# Tuning a nanobody against intraflagellar transport protein 25 homolog

Target, intraflagellar transport protein 25 homolog: MTDSSFSSLDAKVVLASSSDESHPPENIVDGNINTFWMSTGMFPQEFIIRFPEPTTISALTVDSYNVKKLKIEKNISQSASQFESVTEKEFESTEGHLQTNAISLNPGSATHLRFIITSGYDHFVSVHKVSIKK

Starting nanobody: EVQLVESGGGLVQPGGSLRLSCAASGFSFSDDVIIGWVRRAPGKGEELVAYIITGDGFTDYADSVKGRFTISADISKNTAYLQMNSLRVEDTAVYYCAKIDPRSRSKIEHWGQGTLVTVSS

A model of the two together, with the target as the first chain:
Amino acid sequence: MTDSSFSSLDAKVVLASSSDESHPPENIVDGNINTFWMSTGMFPQEFIIRFPEPTTISALTVDSYNVKKLKIEKNISQSASQFESVTEKEFESTEGHLQTNAISLNPGSATHLRFIITSGYDHFVSVHKVSIKK
Amino acid sequence: EVQLVESGGGLVQPGGSLRLSCAASGFSFSDDVIIGWVRRAPGKGEELVAYIITGDGFTDYADSVKGRFTISADISKNTAYLQMNSLRVEDTAVYYCAKIDPRSRSKIEHWGQGTLVTVSS
């Protein structure tokens, strides 16, 4: 399997539910763990990553702070915008330290990935990097 | 100057249909913008009922309208539409076209002036 960053795939965050002004959602896909997106509202918090063409995804790695429950949905439909559920995960508390969570998926194509953070260990969460494996 | 001009509101009986239009100027739908419809009913807050990412055609809906409302966009006309079917009395509201901040879905960058939809028997 090939490990690829979202920046090399020309991926873009097309929507986020909220954002701290100094920590925008583009930092999720820039490939730099030292930058991050930070949420500013009530749960749930979400962001949507778009690929310019259908992309096969077998696994994800999420580097974050204070995330507790994460749901992932995908969409590849040309005429419908309905997301289908892929997985739900509960991240362990790291008491203020970086969380690194590998998430296995059934291999499949997607044009959009929706990340829904339904709860966290603090009022706000941050996501530093999302990486994919084809 | 960014402008959003809504049309198509009116009085309709329950179960009826209306089609709202939002003509945009000052920016292009080819630029991956987010256009939404927000409604305000008397004594209630704002509700984002639907939005579209014009560059890729992705759409999403509030649960209250899912299956009944359809948002679409015509890039060549720089116009967004809301097809409202199976209308209910509780859909009565002023409907605003909105350009939404892609970094924060609750932030509206620009509002239209609104068009009134009244659903009553």
């Amino acid at each position: 399997m090939t490990d690829s960053s979202f920046s090399s795939l020309d991926a873009k965050v097309v929507l986020a539910s909220s954002s701290d002004e100094s920590h925008p959602p583009e930092n999720i896909v820039d490939g730099n763990i030292n930058t991050f997106w930070m949420s500013t509202g009530m749960f749930p918090q979400e962001f949507i990553i778009r690929f310019p063409e259908p992309t096969t995804i077998s696994a994800l790695t999420v580097d974050s702070y204070n995330v507790k429950k994460l749901k992932i949905e995908k969409n590849i439909s040309q005429s419908a915008s309905q997301f289908e559920s892929v997985t739900e995960k509960e991240f362990e508390s790291t008491e203020g330290h970086l969380q690194t969570n590998a998430i296995s998926l059934n291999p499949g194509s997607a044009t959009h990935l929706r990340f829904i953070i339904t709860s966290g260990y603090d009022h706000f969460v941050s996501v530093h990097k999302v990486s994919i494996k084809k | 100057e960014v402008q959003l001009v809504e049309s198509g509101g009116g009085l309709v009986q329950p179960g009826g249909s209306l089609r709202l239009s939002c003509a945009a100027s000052g920016f292009s739908f080819s630029d991956d913008v987010i256009i939404g419809w927000v409604r305000r009913a008397p004594g209630k807050g704002e509700e984002l009922v639907a939005y579209i990412i014009t560059g890729d055609g992705f759409t999403d809906y509030a649960d209250s309208v899912k299956g009944r409302f359809t948002i679409s966009a015509d890039i060549s006309k720089n116009t967004a539409y809301l097809q409202m079917n199976s209308l209910r009395v509780e859909d009565t509201a002023v409907y605003y076209c909105a350009k939404i901040d892609p970094r924060s879905r609750s932030k509206i960058e620009h509002w239209g002036q609104g068009t009134l939809v009244t659903v009553s028997s």

The site centred on a target strand carrying Val14, Leu15 and Ala16, beside the hydrophobic Ile48 and Phe83. Around them lay the target's basic Lys12, Arg50 and Arg114 and acidic Glu26 and Glu46. Numbering is sequential along each chain, not an antibody scheme.

All structures and binding changes here were computed, and none was confirmed by measurement.

## 1. Phe58→Tyr/Pro102→Trp

In the binder, CDR2's Phe58 rested on target Ile48, Ser81 and Phe83, while CDR3's Pro102 made a backbone hydrogen bond to target Ala16. Predicted binding was far weaker. No reliable pose emerged, and neither substitution could be blamed alone.

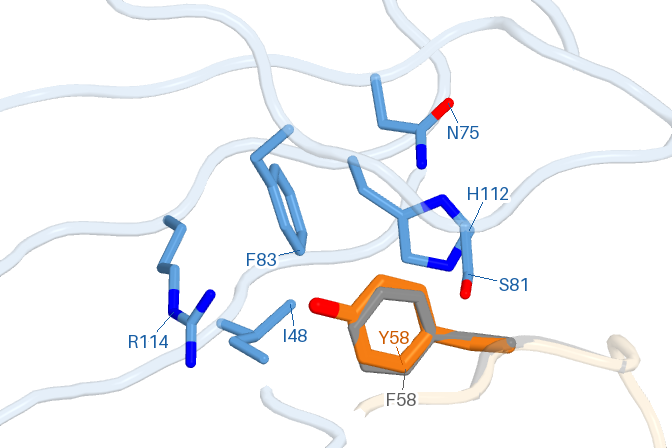
Phe58→Tyr overlaid on the earlier pose, with the old side chain gray, the new one orange, and target residues including Ile48 and Phe83 blue. These views use one predicted model apiece and draw its polar contacts as dashes; the discussion ignores those that don't recur across predictions.

## 2. Tyr51→Trp

Tyr51 in CDR2 leaned on target Leu15. Predicted binding was essentially unchanged, so tyrosine stayed. Tryptophan touched the same leucine, suggesting that its larger ring added nothing useful.

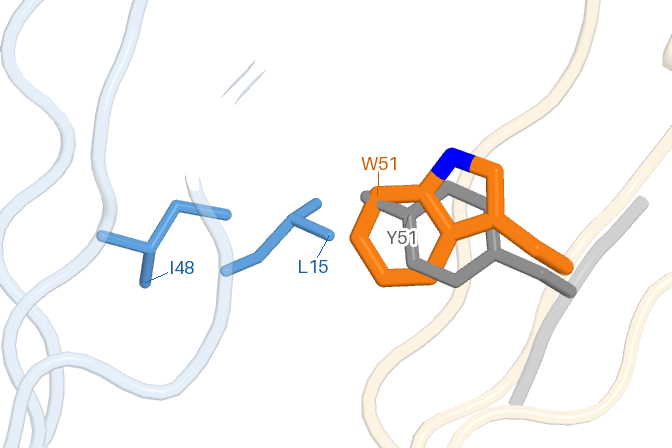
Tyr51→Trp beside target Leu15 and Ile48.

## 3. Asp56→Pro/Phe58→Gln/Ser104→Gly

Asp56 in CDR2 formed a salt bridge with target Arg50 and a hydrogen bond to His112. Phe58 covered the target's Ile48 patch, and CDR3's Ser104 touched its Ser18. The model found this candidate much less likely to bind and could not place it. Losing both a charge pair and aromatic packing was a plausible cause.

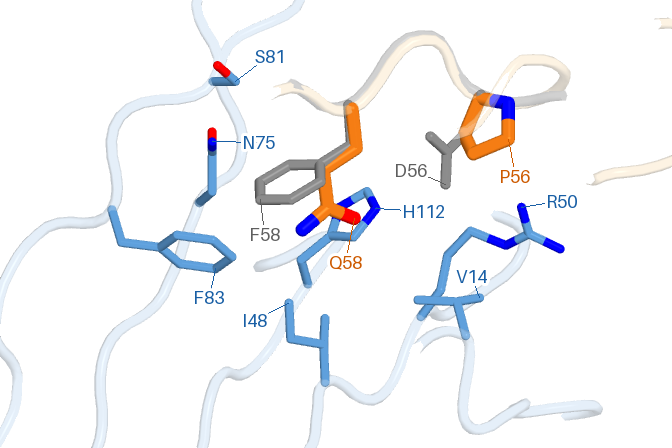
Asp56→Pro/Phe58→Gln overlaid near target Ile48, Arg50 and His112.

## 4. Ile53→His/Pro102→Met/Arg105→Phe

Ile53 in CDR2 touched target Val14, and both Pro102 and Arg105 bonded to the backbone of target Ala16. Arg105 also met target Leu15 and paired with Glu46, close to the like-charged Arg114. These substitutions were expected to hurt badly. Without a dependable pose, the cause remained unresolved.

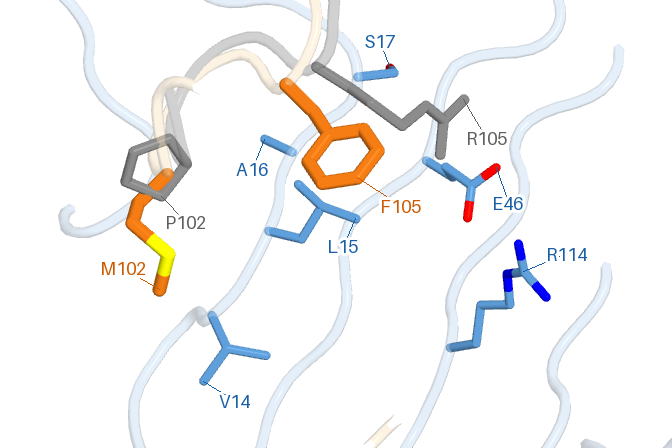
Pro102→Met/Arg105→Phe overlaid near target Leu15, Ala16 and Glu46.

## 5. Arg105→Asp

This reversed the CDR3 charge that paired with target Glu46. Predicted binding fell sharply, leaving no credible complex. Aspartate probably repelled Glu46 and was too short and polar to cover target Leu15.

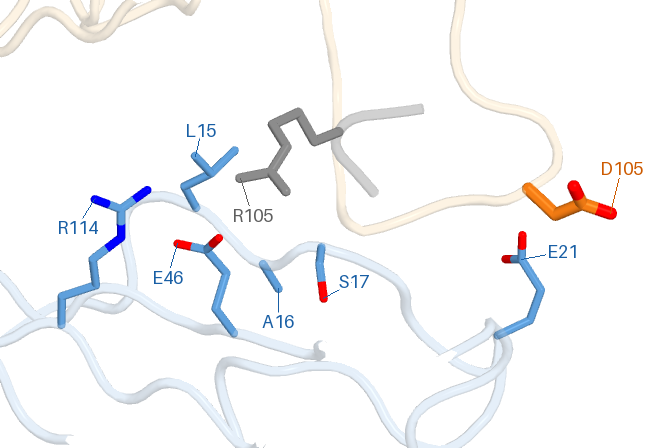
Arg105→Asp overlaid near target Leu15, Glu46 and Arg114.

## 6. Pro102→Tyr/Arg103→Tyr/Arg105→Lys

Arg103 lay against target Pro24 and Pro25 and paired with Glu26, while Pro102 and Arg105 held target Ala16. By the model, binding became far less likely. Lysine kept one positive charge, but the pose was too uncertain to show what had failed.

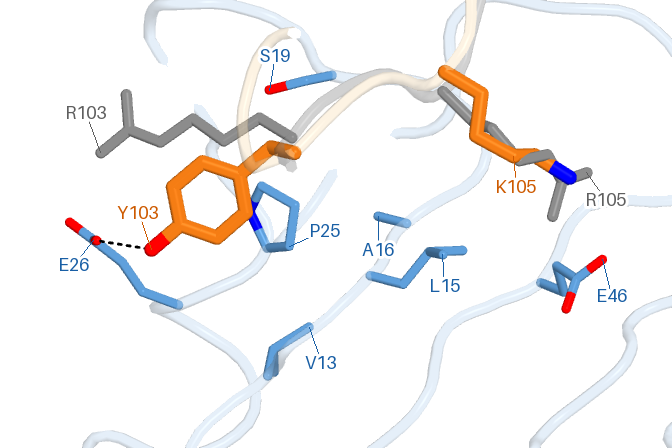
Arg103→Tyr/Arg105→Lys with target Pro25, Glu26 and Glu46.

## 7. Tyr51→His/Ile53→Leu/Pro102→Asp

The original residues contacted target Leu15, Val14 and Ala16, respectively. Much weaker binding was predicted, with no settled pose. Histidine and aspartate may have been too polar for this strand, though neither was tested alone.

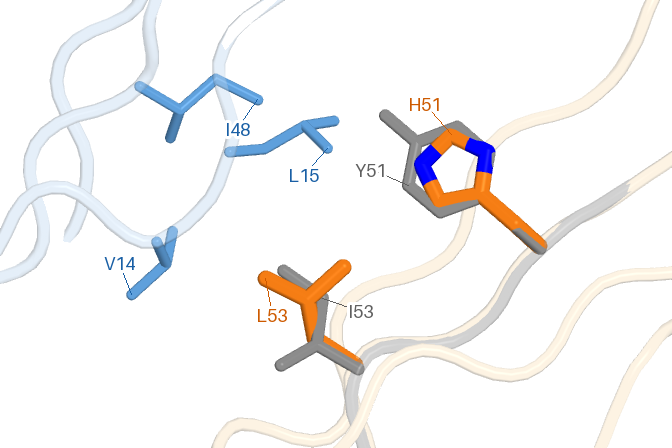
Tyr51→His/Ile53→Leu overlaid near target Val14 and Leu15.

## 8. Ser106→Arg

Ser106 in CDR3 only grazed target Ser17. The substitution was expected to make little difference and was not kept. Arginine hydrogen-bonded to the target backbone at Thr40, Met42 and Pro44, but the cost of ordering and desolvating it may have cancelled the gain.

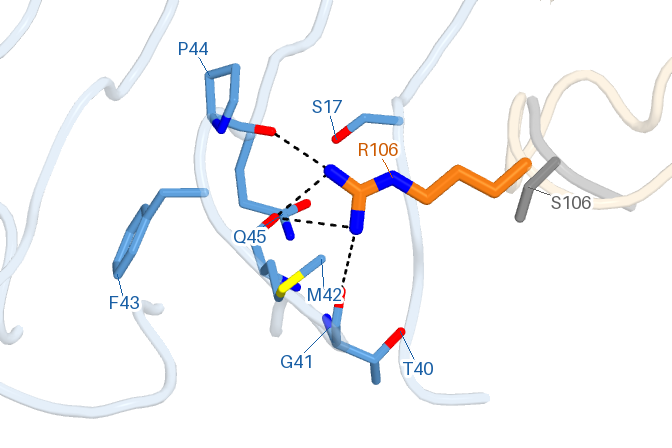
Ser106→Arg with target Ser17, Thr40, Met42 and Pro44.

## 9. Asp32→Tyr

Asp32 in CDR1 formed salt bridges with target Lys12 and Arg50. Predicted binding was weaker. Tyrosine lay against Arg50 but lost both charge pairs, suggesting that this basic corner preferred an acid.

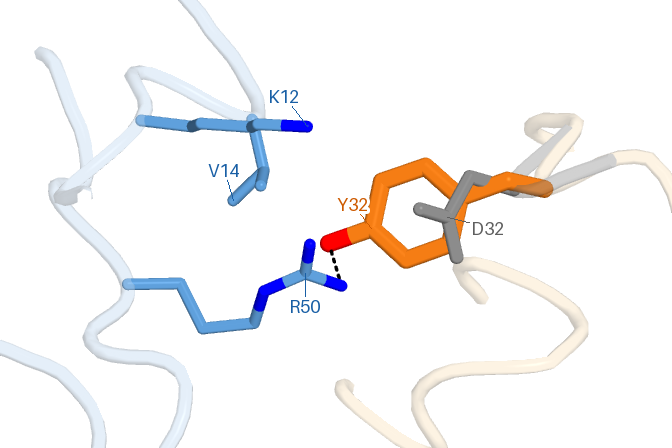
Asp32→Tyr beside target Lys12 and Arg50.

## 10. Pro102→Leu

Pro102 contacted target Ala16 through its backbone. This single substitution was expected to hurt severely, and no trustworthy pose remained. Leucine perhaps gave up proline's restraint on the loop without adding enough packing in return.

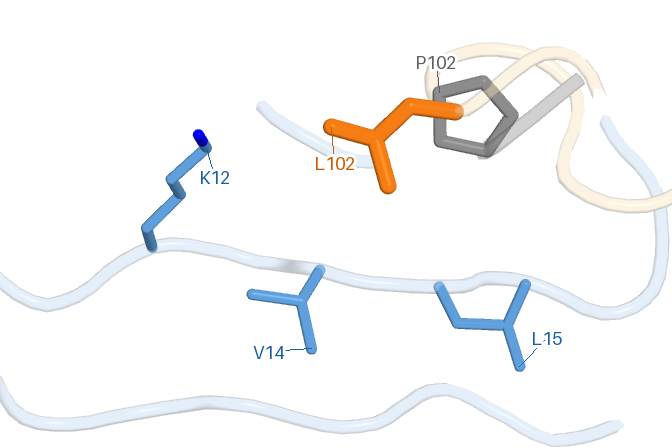
Pro102→Leu overlaid near target Val14 and Leu15.

## 11. Ile34→Phe/Tyr51→Trp/Arg103→Leu

CDR1's Ile34 shared target Leu15 with Tyr51, and Arg103 paired with target Glu26. The model judged this candidate less likely to bind. Both new rings touched Leu15, and Leu103 reached target Val13, Leu15 and Pro25. However, the Glu26 salt bridge vanished and binder Arg105 left Leu15, which may have outweighed the added packing.

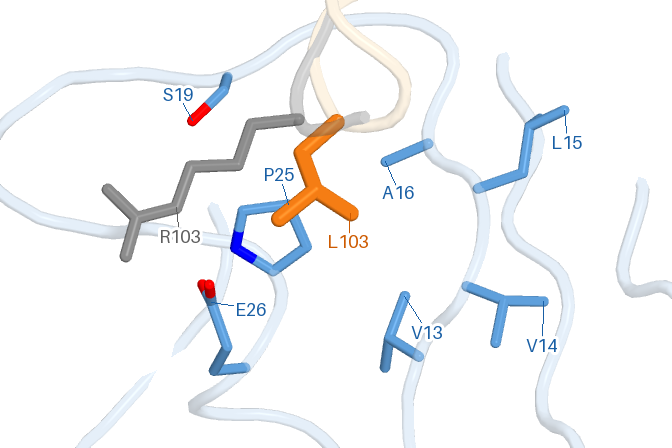
Arg103→Leu with target Val13, Leu15, Pro25 and Glu26.

## 12. Phe58→Ser/Thr59→Val/Arg103→Ile

Phe58 covered target Ile48 and Phe83, Thr59 hydrogen-bonded to target Ser81, and Arg103 engaged target Glu26. Predicted binding dropped steeply, and the nanobody could not be placed reliably. Removing a ring, a hydroxyl and a charge together probably cost too much.

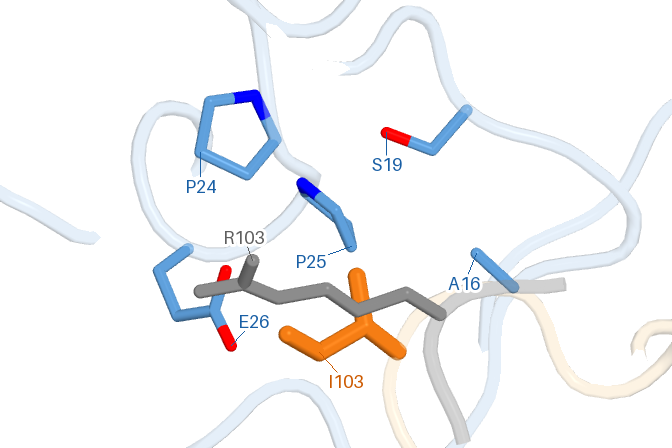
Arg103→Ile overlaid near target Pro24, Pro25 and Glu26.

## 13. Asp32→Ala/Phe58→Tyr/Arg105→Lys

Asp32 paired with target Lys12 and Arg50, Phe58 sat on the Ile48 patch, and Arg105 paired with target Glu46. Weaker binding was predicted, with an uncertain pose. Losing the acid was a reasonable suspect, given candidate 9.

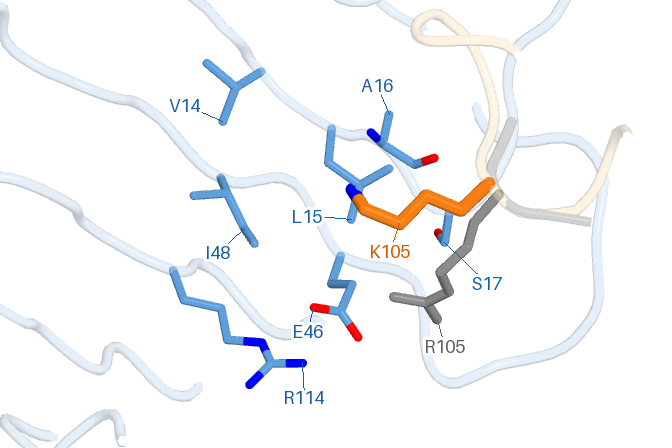
Arg105→Lys overlaid near target Leu15, Glu46 and Arg114.

## 14. Asp56→Tyr/Phe58→Val/Arg103→Tyr

Asp56 and Arg103 formed salt bridges to target Arg50 and Glu26, respectively, while Phe58 touched target Phe83. The combination was expected to hurt. No clear pose emerged, but neither tyrosine could have supplied the missing charges.

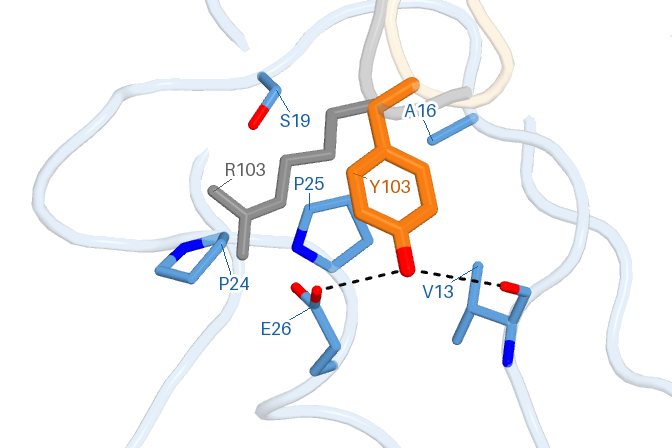
Arg103→Tyr beside target Pro24, Pro25 and Glu26.

## 15. Tyr51→Gly/Asp56→Ala

Tyr51 covered target Leu15, and Asp56 held target Arg50 and His112. Binding was far less likely by the model, which found no convincing arrangement. Trimming both side chains presumably removed too much of CDR2's grip. The starting sequence remained the working design.

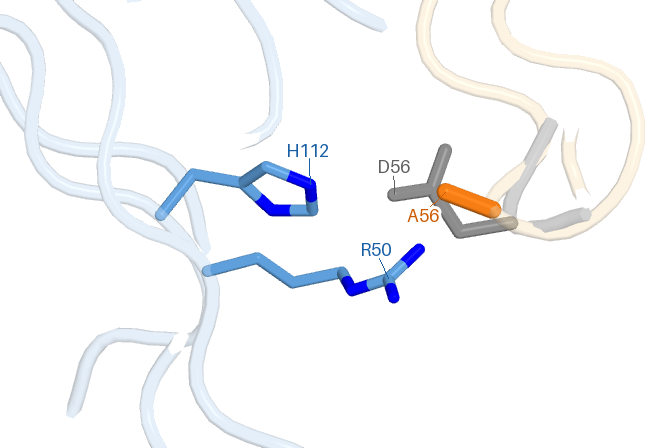
Asp56→Ala overlaid near target Arg50 and His112.

## 16. Ile53→Leu/Arg105→Leu

Ile53 touched target Val14, while Arg105 paired with target Glu46 close to Arg114. Predicted binding was stronger, and this became the working design.

Leu53 kept the Val14 contact. Leu105 nestled against target Leu15 and Ser17, its backbone hydrogen bond moving from Ala16 to Ser17. Binder Asp56 gained packing against target His112, although binder Asp60 now sat near the like-charged Glu46. Keeping hydrophobic contact while easing repulsion from Arg114 may have repaid the lost salt bridge, but neither substitution was isolated.

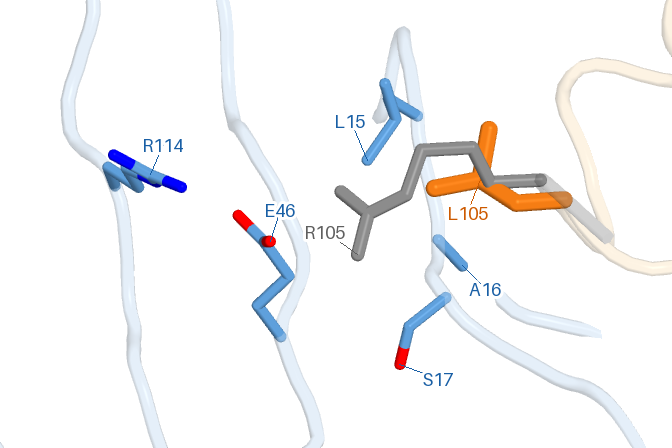
Arg105→Leu with target Leu15, Ser17, Glu46 and Arg114.

## 17. Pro102→Phe

Pro102 still offered only its backbone bond to target Ala16. The substitution was expected to help and was carried forward. Phenylalanine preserved that bond and added contacts with target Val13, Val14 and Glu26. Its ring may have repaid the lost rigidity where leucine had not, although all earlier replacements here, including aromatic ones, had different neighbouring residues.

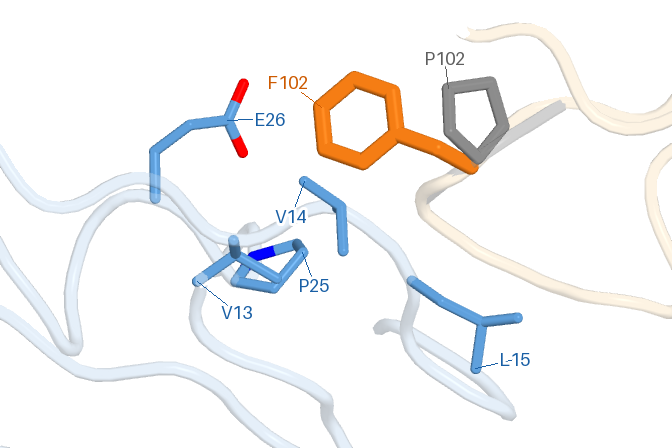
Pro102→Phe beside target Val13, Val14 and Glu26.

## 18. Gly55→Gln/Phe58→Tyr/Phe102→Pro

Gly55 in CDR2 had no lasting target contact. Phe58 now touched target Ile48, Phe83 and Arg114, and Phe102 lay on target Val13, Val14 and Glu26. The model rated this candidate more likely to bind, making it the working design.

Tyr58 kept the ring contacts and added a hydrogen bond to Arg114, which lost its salt bridge with binder Asp60. Gln55 merely brushed target Arg50, and Pro102 retained only the Ala16 bond. The new hydrogen bond was a plausible contributor, but tyrosine was never tested alone and had also appeared in two candidates with weaker predicted binding.

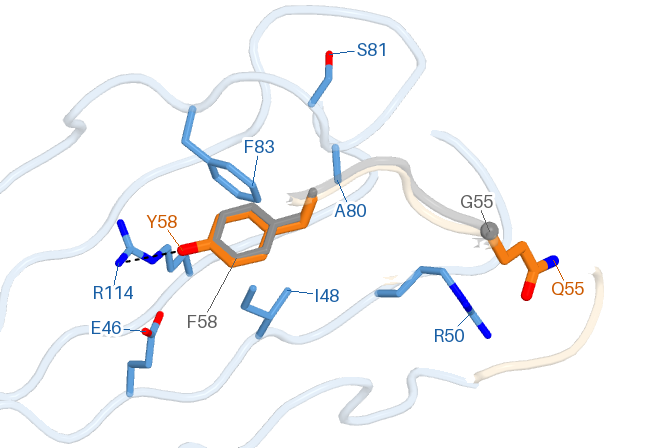
Gly55→Gln/Phe58→Tyr with target Ile48, Arg50, Phe83 and Arg114.

## What the predictions favored

The best design overall was candidate 18: EVQLVESGGGLVQPGGSLRLSCAASGFSFSDDVIIGWVRRAPGKGEELVAYILTQDGYTDYADSVKGRFTISADISKNTAYLQMNSLRVEDTAVYYCAKIDPRSLSKIEHWGQGTLVTVSS

It carried Ile53→Leu/Gly55→Gln/Phe58→Tyr/Arg105→Leu, and its predicted binding was far stronger than at the start, with a confidently modelled interface.

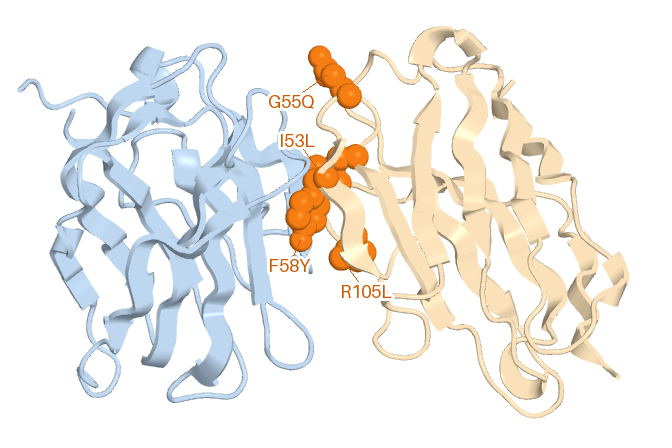
The final complex, with the target pale blue, the binder pale orange and side chains differing from the start as orange spheres.

The predictions favored hydrophobic cover for target Val14 and Leu15 from binder positions 34, 51 and 53, with no gain from a larger ring at 51. They also favored an aromatic at 58 over target Ile48 and Phe83. CDR3 held target Ala16 and Ser17 through backbone bonds from positions 102, 104 and 105, with proline or phenylalanine at 102 and leucine at 105 in the best candidates.

Around that core, the favored design matched charges: binder Asp32 with target Lys12 and Arg50, Asp56 with Arg50, Arg103 with Glu26, and Lys107 with Glu21. The predictions argued against aspartate at 105, leucine at 102 and losing the acid at 32. Replacing Asp56, Arg103 or the ring at 58 also looked unfavorable, though that evidence came only from combined substitutions.